The target is a HEAT repeat domain-containing protein from Nitrososphaerota, shown here as a sequence that may be just one of its domains.

Target sequence: MTFGSKAAVNIIQILANLPDFLREPILRKKLKEYYTFDESDKRETIAMALNAASSIQAEKLAVLAKTWMEVLSEFDTNRIVLMLRLYCEEILKDHSLIEKLNIDCLIHAFMTLDEVKKQKFIDCLKEAMLSVPNRHKIIEMMPAAAIGILEMK

The binder is a helical miniprotein of 68 residues, which starts as: MSERERRRLKRELIREATRRLKEIANSGPEDEEEFDESVSGMTEEDLYNMLSFLDSDDAKFILSIMNQ

Folding the sequences together gives this model.
């Protein structure tokens, strides 16, 4: 069962307000569930997540994004690449999904990860972007700090 | 529904949210204060959305009564 857009915003706010020891296992459970969905439900979930994330405060987004990245890094690279590719594809379909998103917040959350996790995400994002047509349009939407991160070695 | 009954049902939702979150977190009583603060501040809408997200059938039933 999928959530409506208003419910998704509320759930994301609640998750951001929970302490880490509650937020982390909830996100782990839901990410495991996500990978059992068929492709259309996976894409719908991503679109709802992007819309909800663009609607919440920067501080809440940063907290949630950090936990999401920490938990997602536990998955194998094929699964991480799949999720990132689908995010890229949904953004290419509808640029409004990223126009209101606080990318600087996401970068700050990313920078709190340990170096192994950062590199894993960078490698997976590069692979995901190479797999989509028109990836240059995604790069055009990125702030300079994000581009610098992608060129980290 | 009366205001007294609504308050009782909200207390039941808070108890179910507490139970379900502790079950998912696999946590003990050491975190009780921080946990209680997180849950006690939730509105009825917060509890509904959270418990639906966590697949709690008991909460769905209680909320269906409250929304009648």

The site on the target is mostly helical, taking in A7, N10, I11, I14, L15, F21, L22, P25, I26, K29, K30, E33 and M48, along with loop residues L18, P19 and F37. All structures and binding effects described here are computed, not measured. Each round makes replacements in the template, the best design so far, and compares the variant with it.

What does L21I/I24V do in the binder's first helix? The starting design cannot be placed reliably on the target, so neither old residue has known contacts. Predicted binding is reduced. The variant's placement is just as uncertain, which leaves no contacts to explain the result.

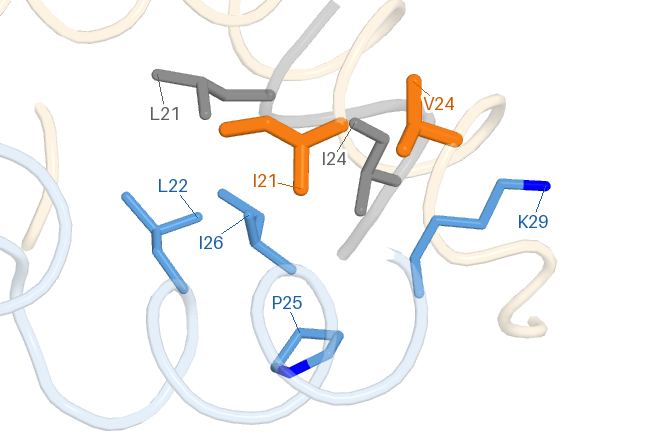
Binder replacements L21I/I24V near target L22, P25, I26 and K29, with old side chains gray, new ones orange and target residues blue. Here and below, any dashes link polar atoms that lie close in one sampled model; the text follows the consensus of the predictions, so the two can differ.

How does N49T/M50Y fare in the third helix? Again, the old residues have no established partners. The variant is a poorer predicted binder. It too lacks a dependable position on the target, so the cause is unclear.

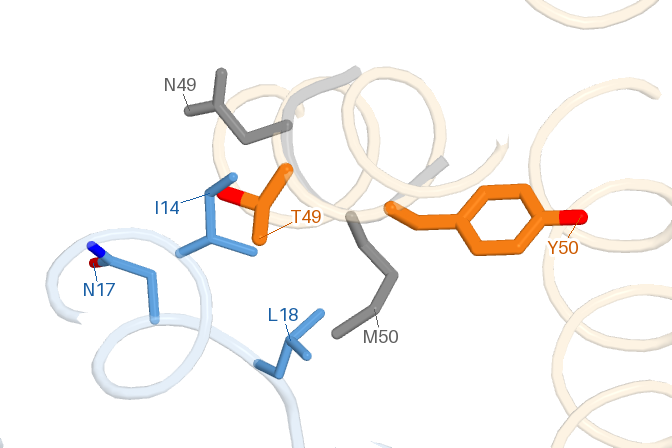
Binder replacements N49T/M50Y near target I14, N17 and L18, with the old binder overlaid on the new pose.

What about L21F/D31Q, in the first and second helices? The contacts of binder L21 and D31 are likewise unknown. The modelled interaction gets stronger, and this variant becomes the template. A defined pose emerges, with binder F21 against target L18, L22 and I26, and binder Q31 against the target's own F21. An aromatic ring and the loss of a charge could both suit this oily surface, but their effects cannot be separated.

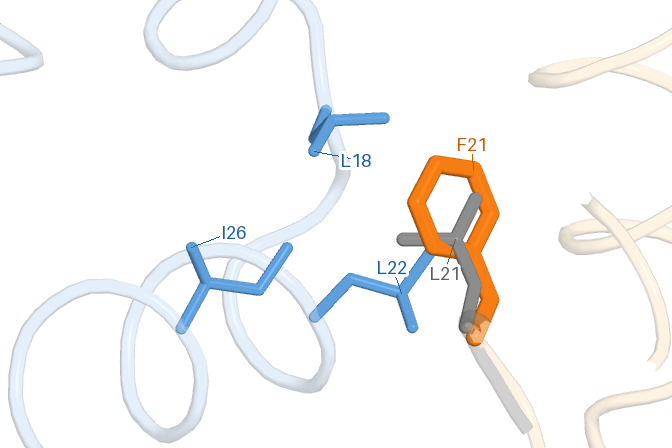
Binder replacement L21F with target L18, L22 and I26.

What follows from D46K/N49H in the third helix? Binder D46 hydrogen-bonds to target N10 and rests against I14, while binder N49 also bonds to N10 and touches A7 and I11. Predicted binding is far weaker. No reliable pose remains. Changing both partners of target N10 may disrupt a polar anchor beside the hydrophobic patch.

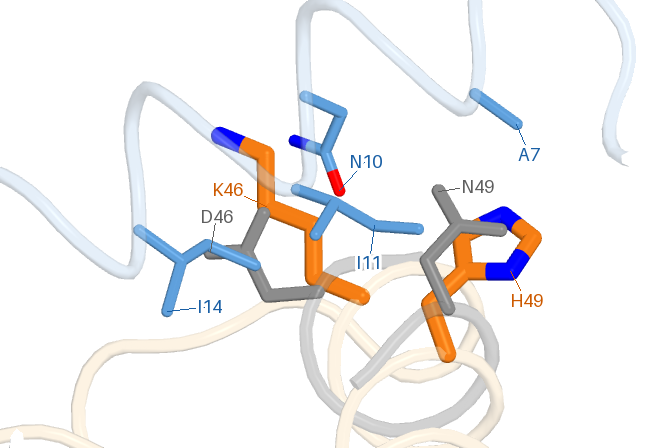
Binder replacements D46K/N49H, overlaid on the template's pose, with target A7, N10, I11 and I14.

And if the pair is F35M/D46K? Binder F35, in the second helix, lies against target F21 and L22, and binder D46 has its bond to target N10. This design is predicted to bind more weakly. Its placement is again uncertain. D46K is common to this round and the previous one, which casts suspicion on swapping a short hydrogen-bond acceptor for a long, positive donor.

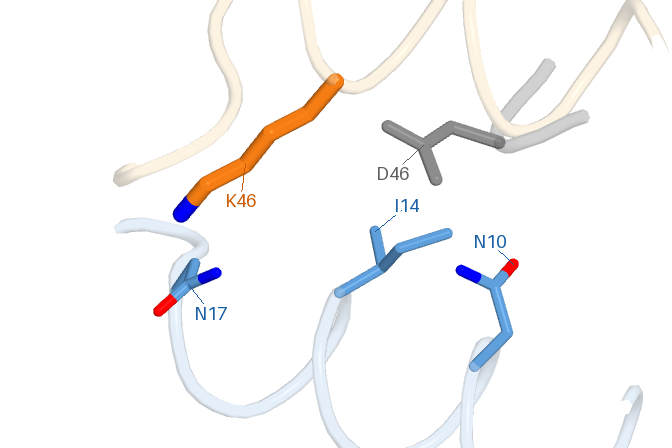
Binder replacement D46K, overlaid on the template's pose, with target N10, I14 and N17.

What happens with F35M/M50F? Binder F35 touches target F21 and L22, and binder M50 touches target I14 and L15. Predicted binding is improved, and both replacements join the template. Binder M35 keeps the same partners, while F50 reaches target I11, I14, L15, L18 and I26, and binder S27 now meets target F21. The ring at position 50 plausibly fills the hydrophobic surface more fully, though neither replacement is tested alone.

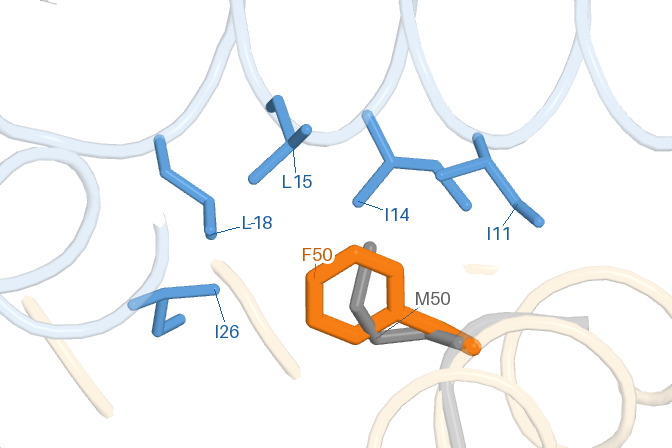
Binder replacement M50F with target I11, I14, L15, L18 and I26.

Where does N49Q/F50M lead? Binder N49 now only grazes target N10 and I11, whereas F50 spans the patch from target I11 to I26. The modelled interaction gets much weaker. The binder can no longer be placed with confidence. Losing the ring's broad contact is a likely cause, although the longer amide at position 49 may contribute.

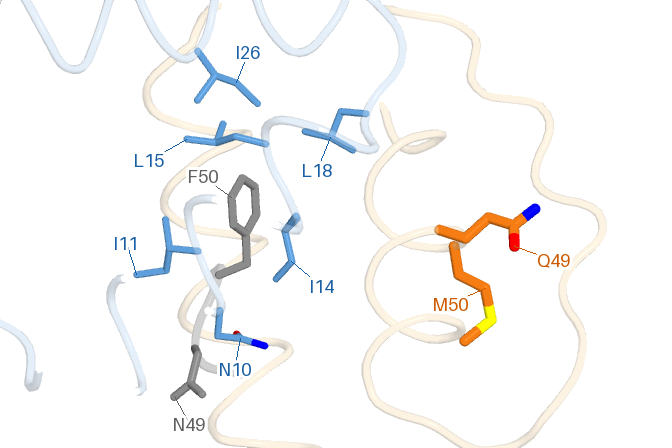
Binder replacements N49Q/F50M, overlaid on the template's pose, with target N10, I11, I14, L15, L18 and I26.

What is the effect of F21L/D46N? Binder F21 sits on target L18, L22 and I26, and binder D46 bonds to target N10 beside I14. The result is a much poorer predicted binder. It has no settled pose. Asparagine is close to aspartate in shape but lacks the charge, and leucine covers less surface than phenylalanine; this round cannot say which matters.

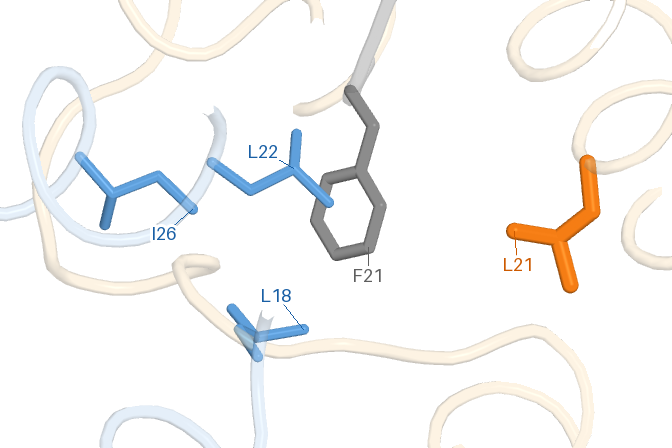
Binder replacement F21L, overlaid on the template's pose, with target L18, L22 and I26.

How does the interface respond to A25I/Q31W? Binder A25, in the first helix, lightly brushes target F21, L22 and P25, and binder Q31 leans on target F21. Predicted binding is sharply reduced. The pose becomes unreliable. Both new side chains are larger, so crowding around target F21 is a possible explanation.

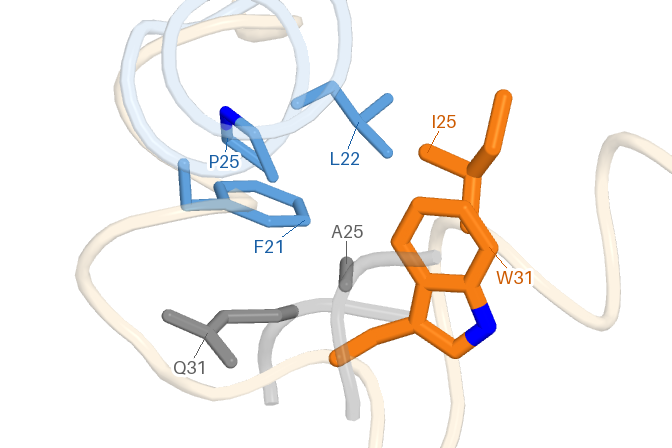
Binder replacements A25I/Q31W, overlaid on the template's pose, with target F21, L22 and P25.

What comes of S27P/S52Y? Binder S27, in the loop after the first helix, touches target F21, and binder S52, in the third helix, touches target F3. The variant is predicted to bind far more tightly and takes over as the template. The pose shifts: binder P27 retains the contact with target F21, Y52 has no consistent partner, and binder L54 gains a backbone hydrogen bond to target K29. Proline may stiffen the loop and offer the target's ring a nonpolar face, but the contacts do not reveal how the two replacements share the gain.

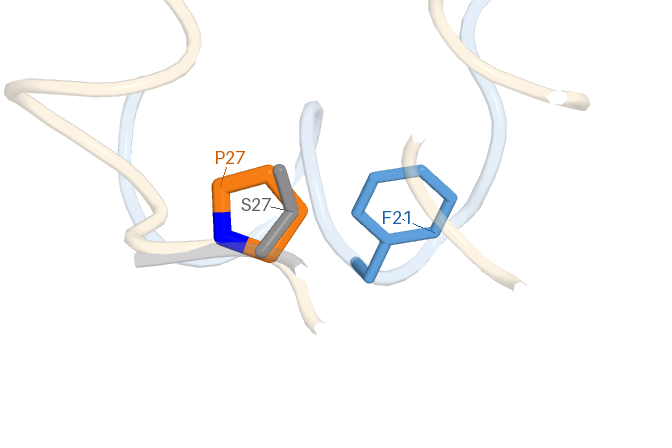
Binder replacement S27P with target F21.

What does F21L/M42L bring? Binder F21 contacts target L18, L22 and I26, and the binder's loop residue M42 contacts target I14. Predicted binding is essentially unchanged, so the template stays. Binder L21 keeps target L22 and I26 but not L18, and L42 still meets target I14. Binder A25 gains target P25, while F50 loses target I11 and L15 and the backbone bond to target K29 disappears. Leucine seems an adequate hydrophobic substitute at both positions in this template.

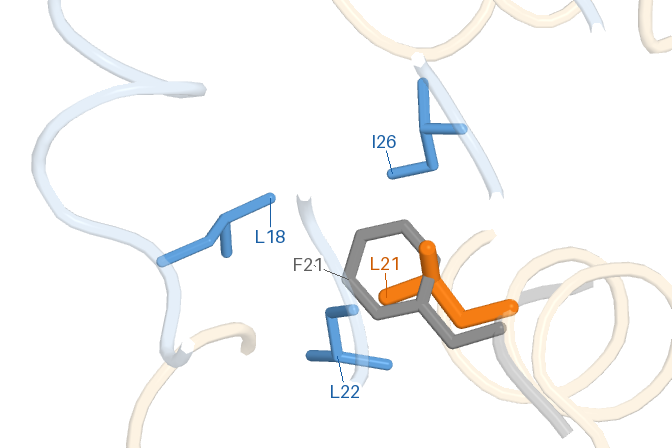
Binder replacement F21L with target L18, L22 and I26.

How does N26G/D46K compare? Binder N26, in a loop, has no regular partner, and binder D46 still bonds to target N10 and touches I14. Predicted binding is weaker. Binder G26 makes no lasting contact either. K46 lies against target N10 and I14 but bonds to Q13 instead, while binder N49 picks up target A7 and a bond to N10. These contacts apparently do not make up for the aspartate, though glycine may also loosen the loop.

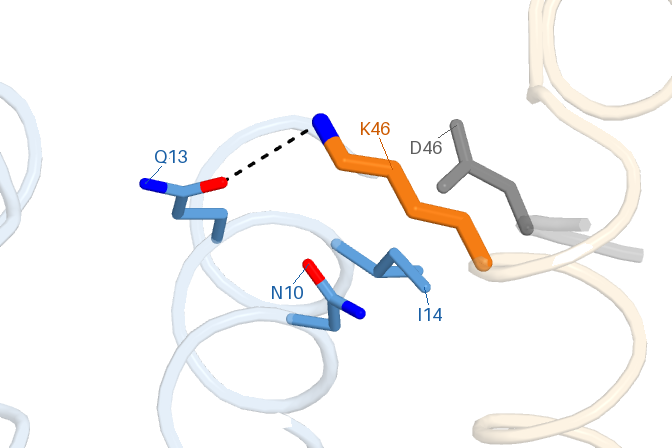
Binder replacement D46K with target N10, Q13 and I14.

What about F21L/S38I? Binder F21 rests on target L18, L22 and I26, and binder S38, in the second helix, just skims target L18 and P19. The modelled interaction stays about as strong, and the template is kept. Binder I38 settles against target P19 and N49 bonds to target N10, but L21 misses target L18 and F50 again loses target I11 and L15. Gains and losses may cancel. Two neutral results with F21L suggest that D46N drove the earlier drop with F21L/D46N, although the template has changed since.

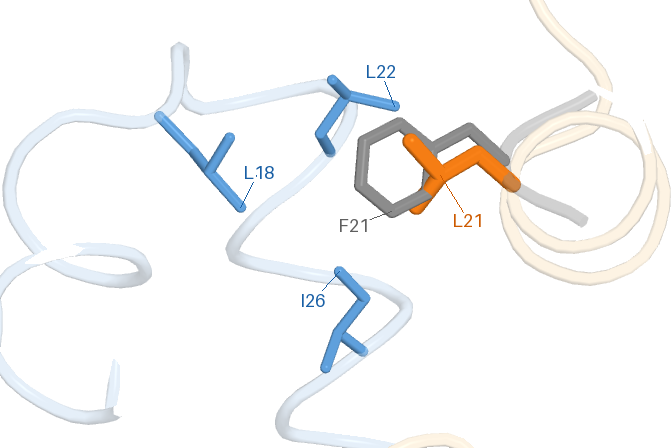
Binder replacement F21L with target L18, L22 and I26.

What happens with M42P/M66L? Binder M42 touches target I14, while binder M66, in the fourth helix, has no persistent contact. The design is predicted to bind much more weakly. Its position on the target is no longer dependable. Since leucine was tolerated at position 42, proline may be distorting that loop, but an effect of M66L on the binder's fold cannot be excluded.

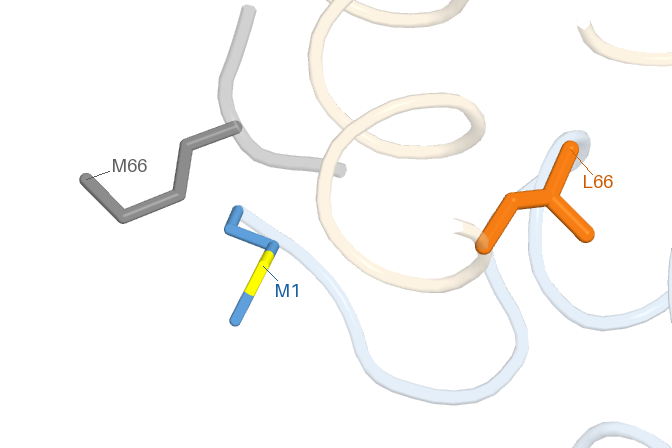
Binder replacement M66L, overlaid on the template's pose, with target M1.

What does Q31W/I65W do? Binder Q31 lies against target F21, and binder I65, in the fourth helix, makes only faint contact with target A7. The modelled interaction gets weaker. The tryptophans meet those same target residues in a shifted pose, with binder A25 gaining target P25 and N49 bonding to target N10. Added contacts do not explain a decline; perhaps the bulky rings displace the binder from a better fit.

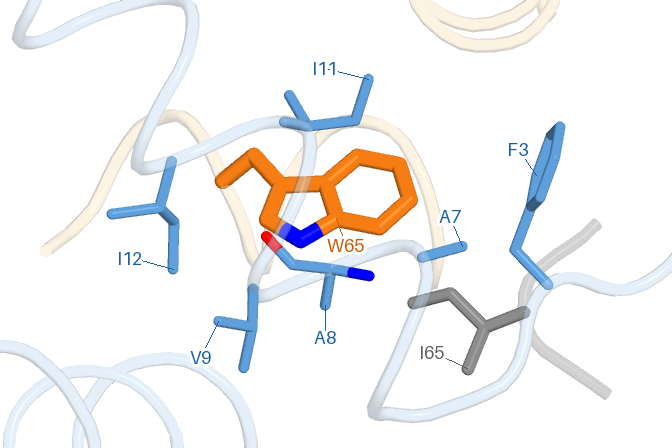
Binder replacement I65W near target F3, A7, A8, V9, I11 and I12, with the old binder overlaid on the new pose.

How does F53M/I65M fare? Binder F53, in the third helix, touches target I11, L15 and K30 and forms a backbone hydrogen bond to K30; binder I65 grazes target A7. Predicted binding is greatly reduced. In a shifted pose, binder M53 keeps target I11 and K30, including the bond, but loses L15, and M65 has no stable partner. Binder N49 gains a bond to target N10, but F50 loses target I11, and L54 loses target I26 and its bond to K29. The ring at position 53 may brace this whole stretch, though I65M could share responsibility.

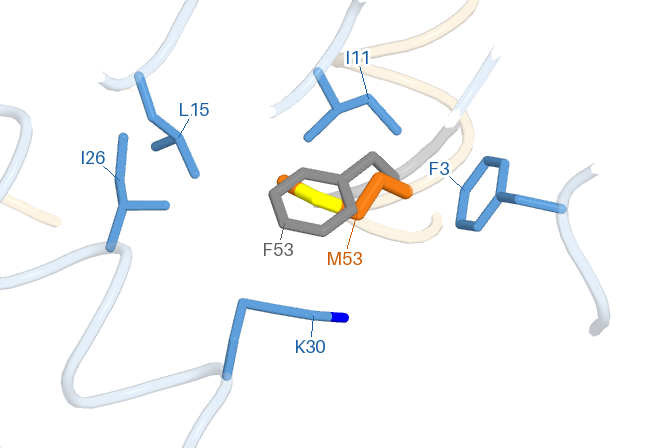
Binder replacement F53M with target F3, I11, L15, I26 and K30.

The best design overall is the template produced by S27P/S52Y. It carries L21F/S27P/D31Q/F35M/M50F/S52Y, has a confidently modelled interface, and is a far better predicted binder than the start.

Final sequence: MSERERRRLKRELIREATRRFKEIANPGPEQEEEMDESVSGMTEEDLYNFLYFLDSDDAKFILSIMNQ

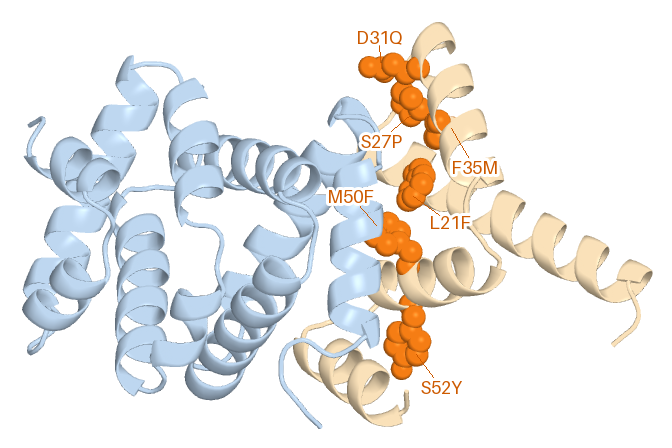
The whole final complex, with the target pale blue, the binder pale orange and side chains that differ from the start as orange spheres.

For this target, the predictions favor broad hydrophobic coverage with polar anchors at its edges. Phenylalanines at binder positions 50 and 53 cover the patch around target I11, I14 and L15. Binder position 21 suits phenylalanine, or leucine in the later template, against target L22 and I26, with binder I24 and L54 also meeting target I26. Methionine or leucine at binder position 42 serves target I14, and binder P27, Q31, E34 and M35 surround target F21. The favored anchors are binder D46, bonded to target N10, and backbone hydrogen bonds from binder F53, L54 and S56 to target K29 and K30.

The predictions disfavor variants with lysine or asparagine at binder position 46, methionine at 50 or 53, proline at 42, or more bulk at 25 and 31. Because every replacement came in a pair, these preferences are inferences, with the most repeated support for keeping aspartate at position 46.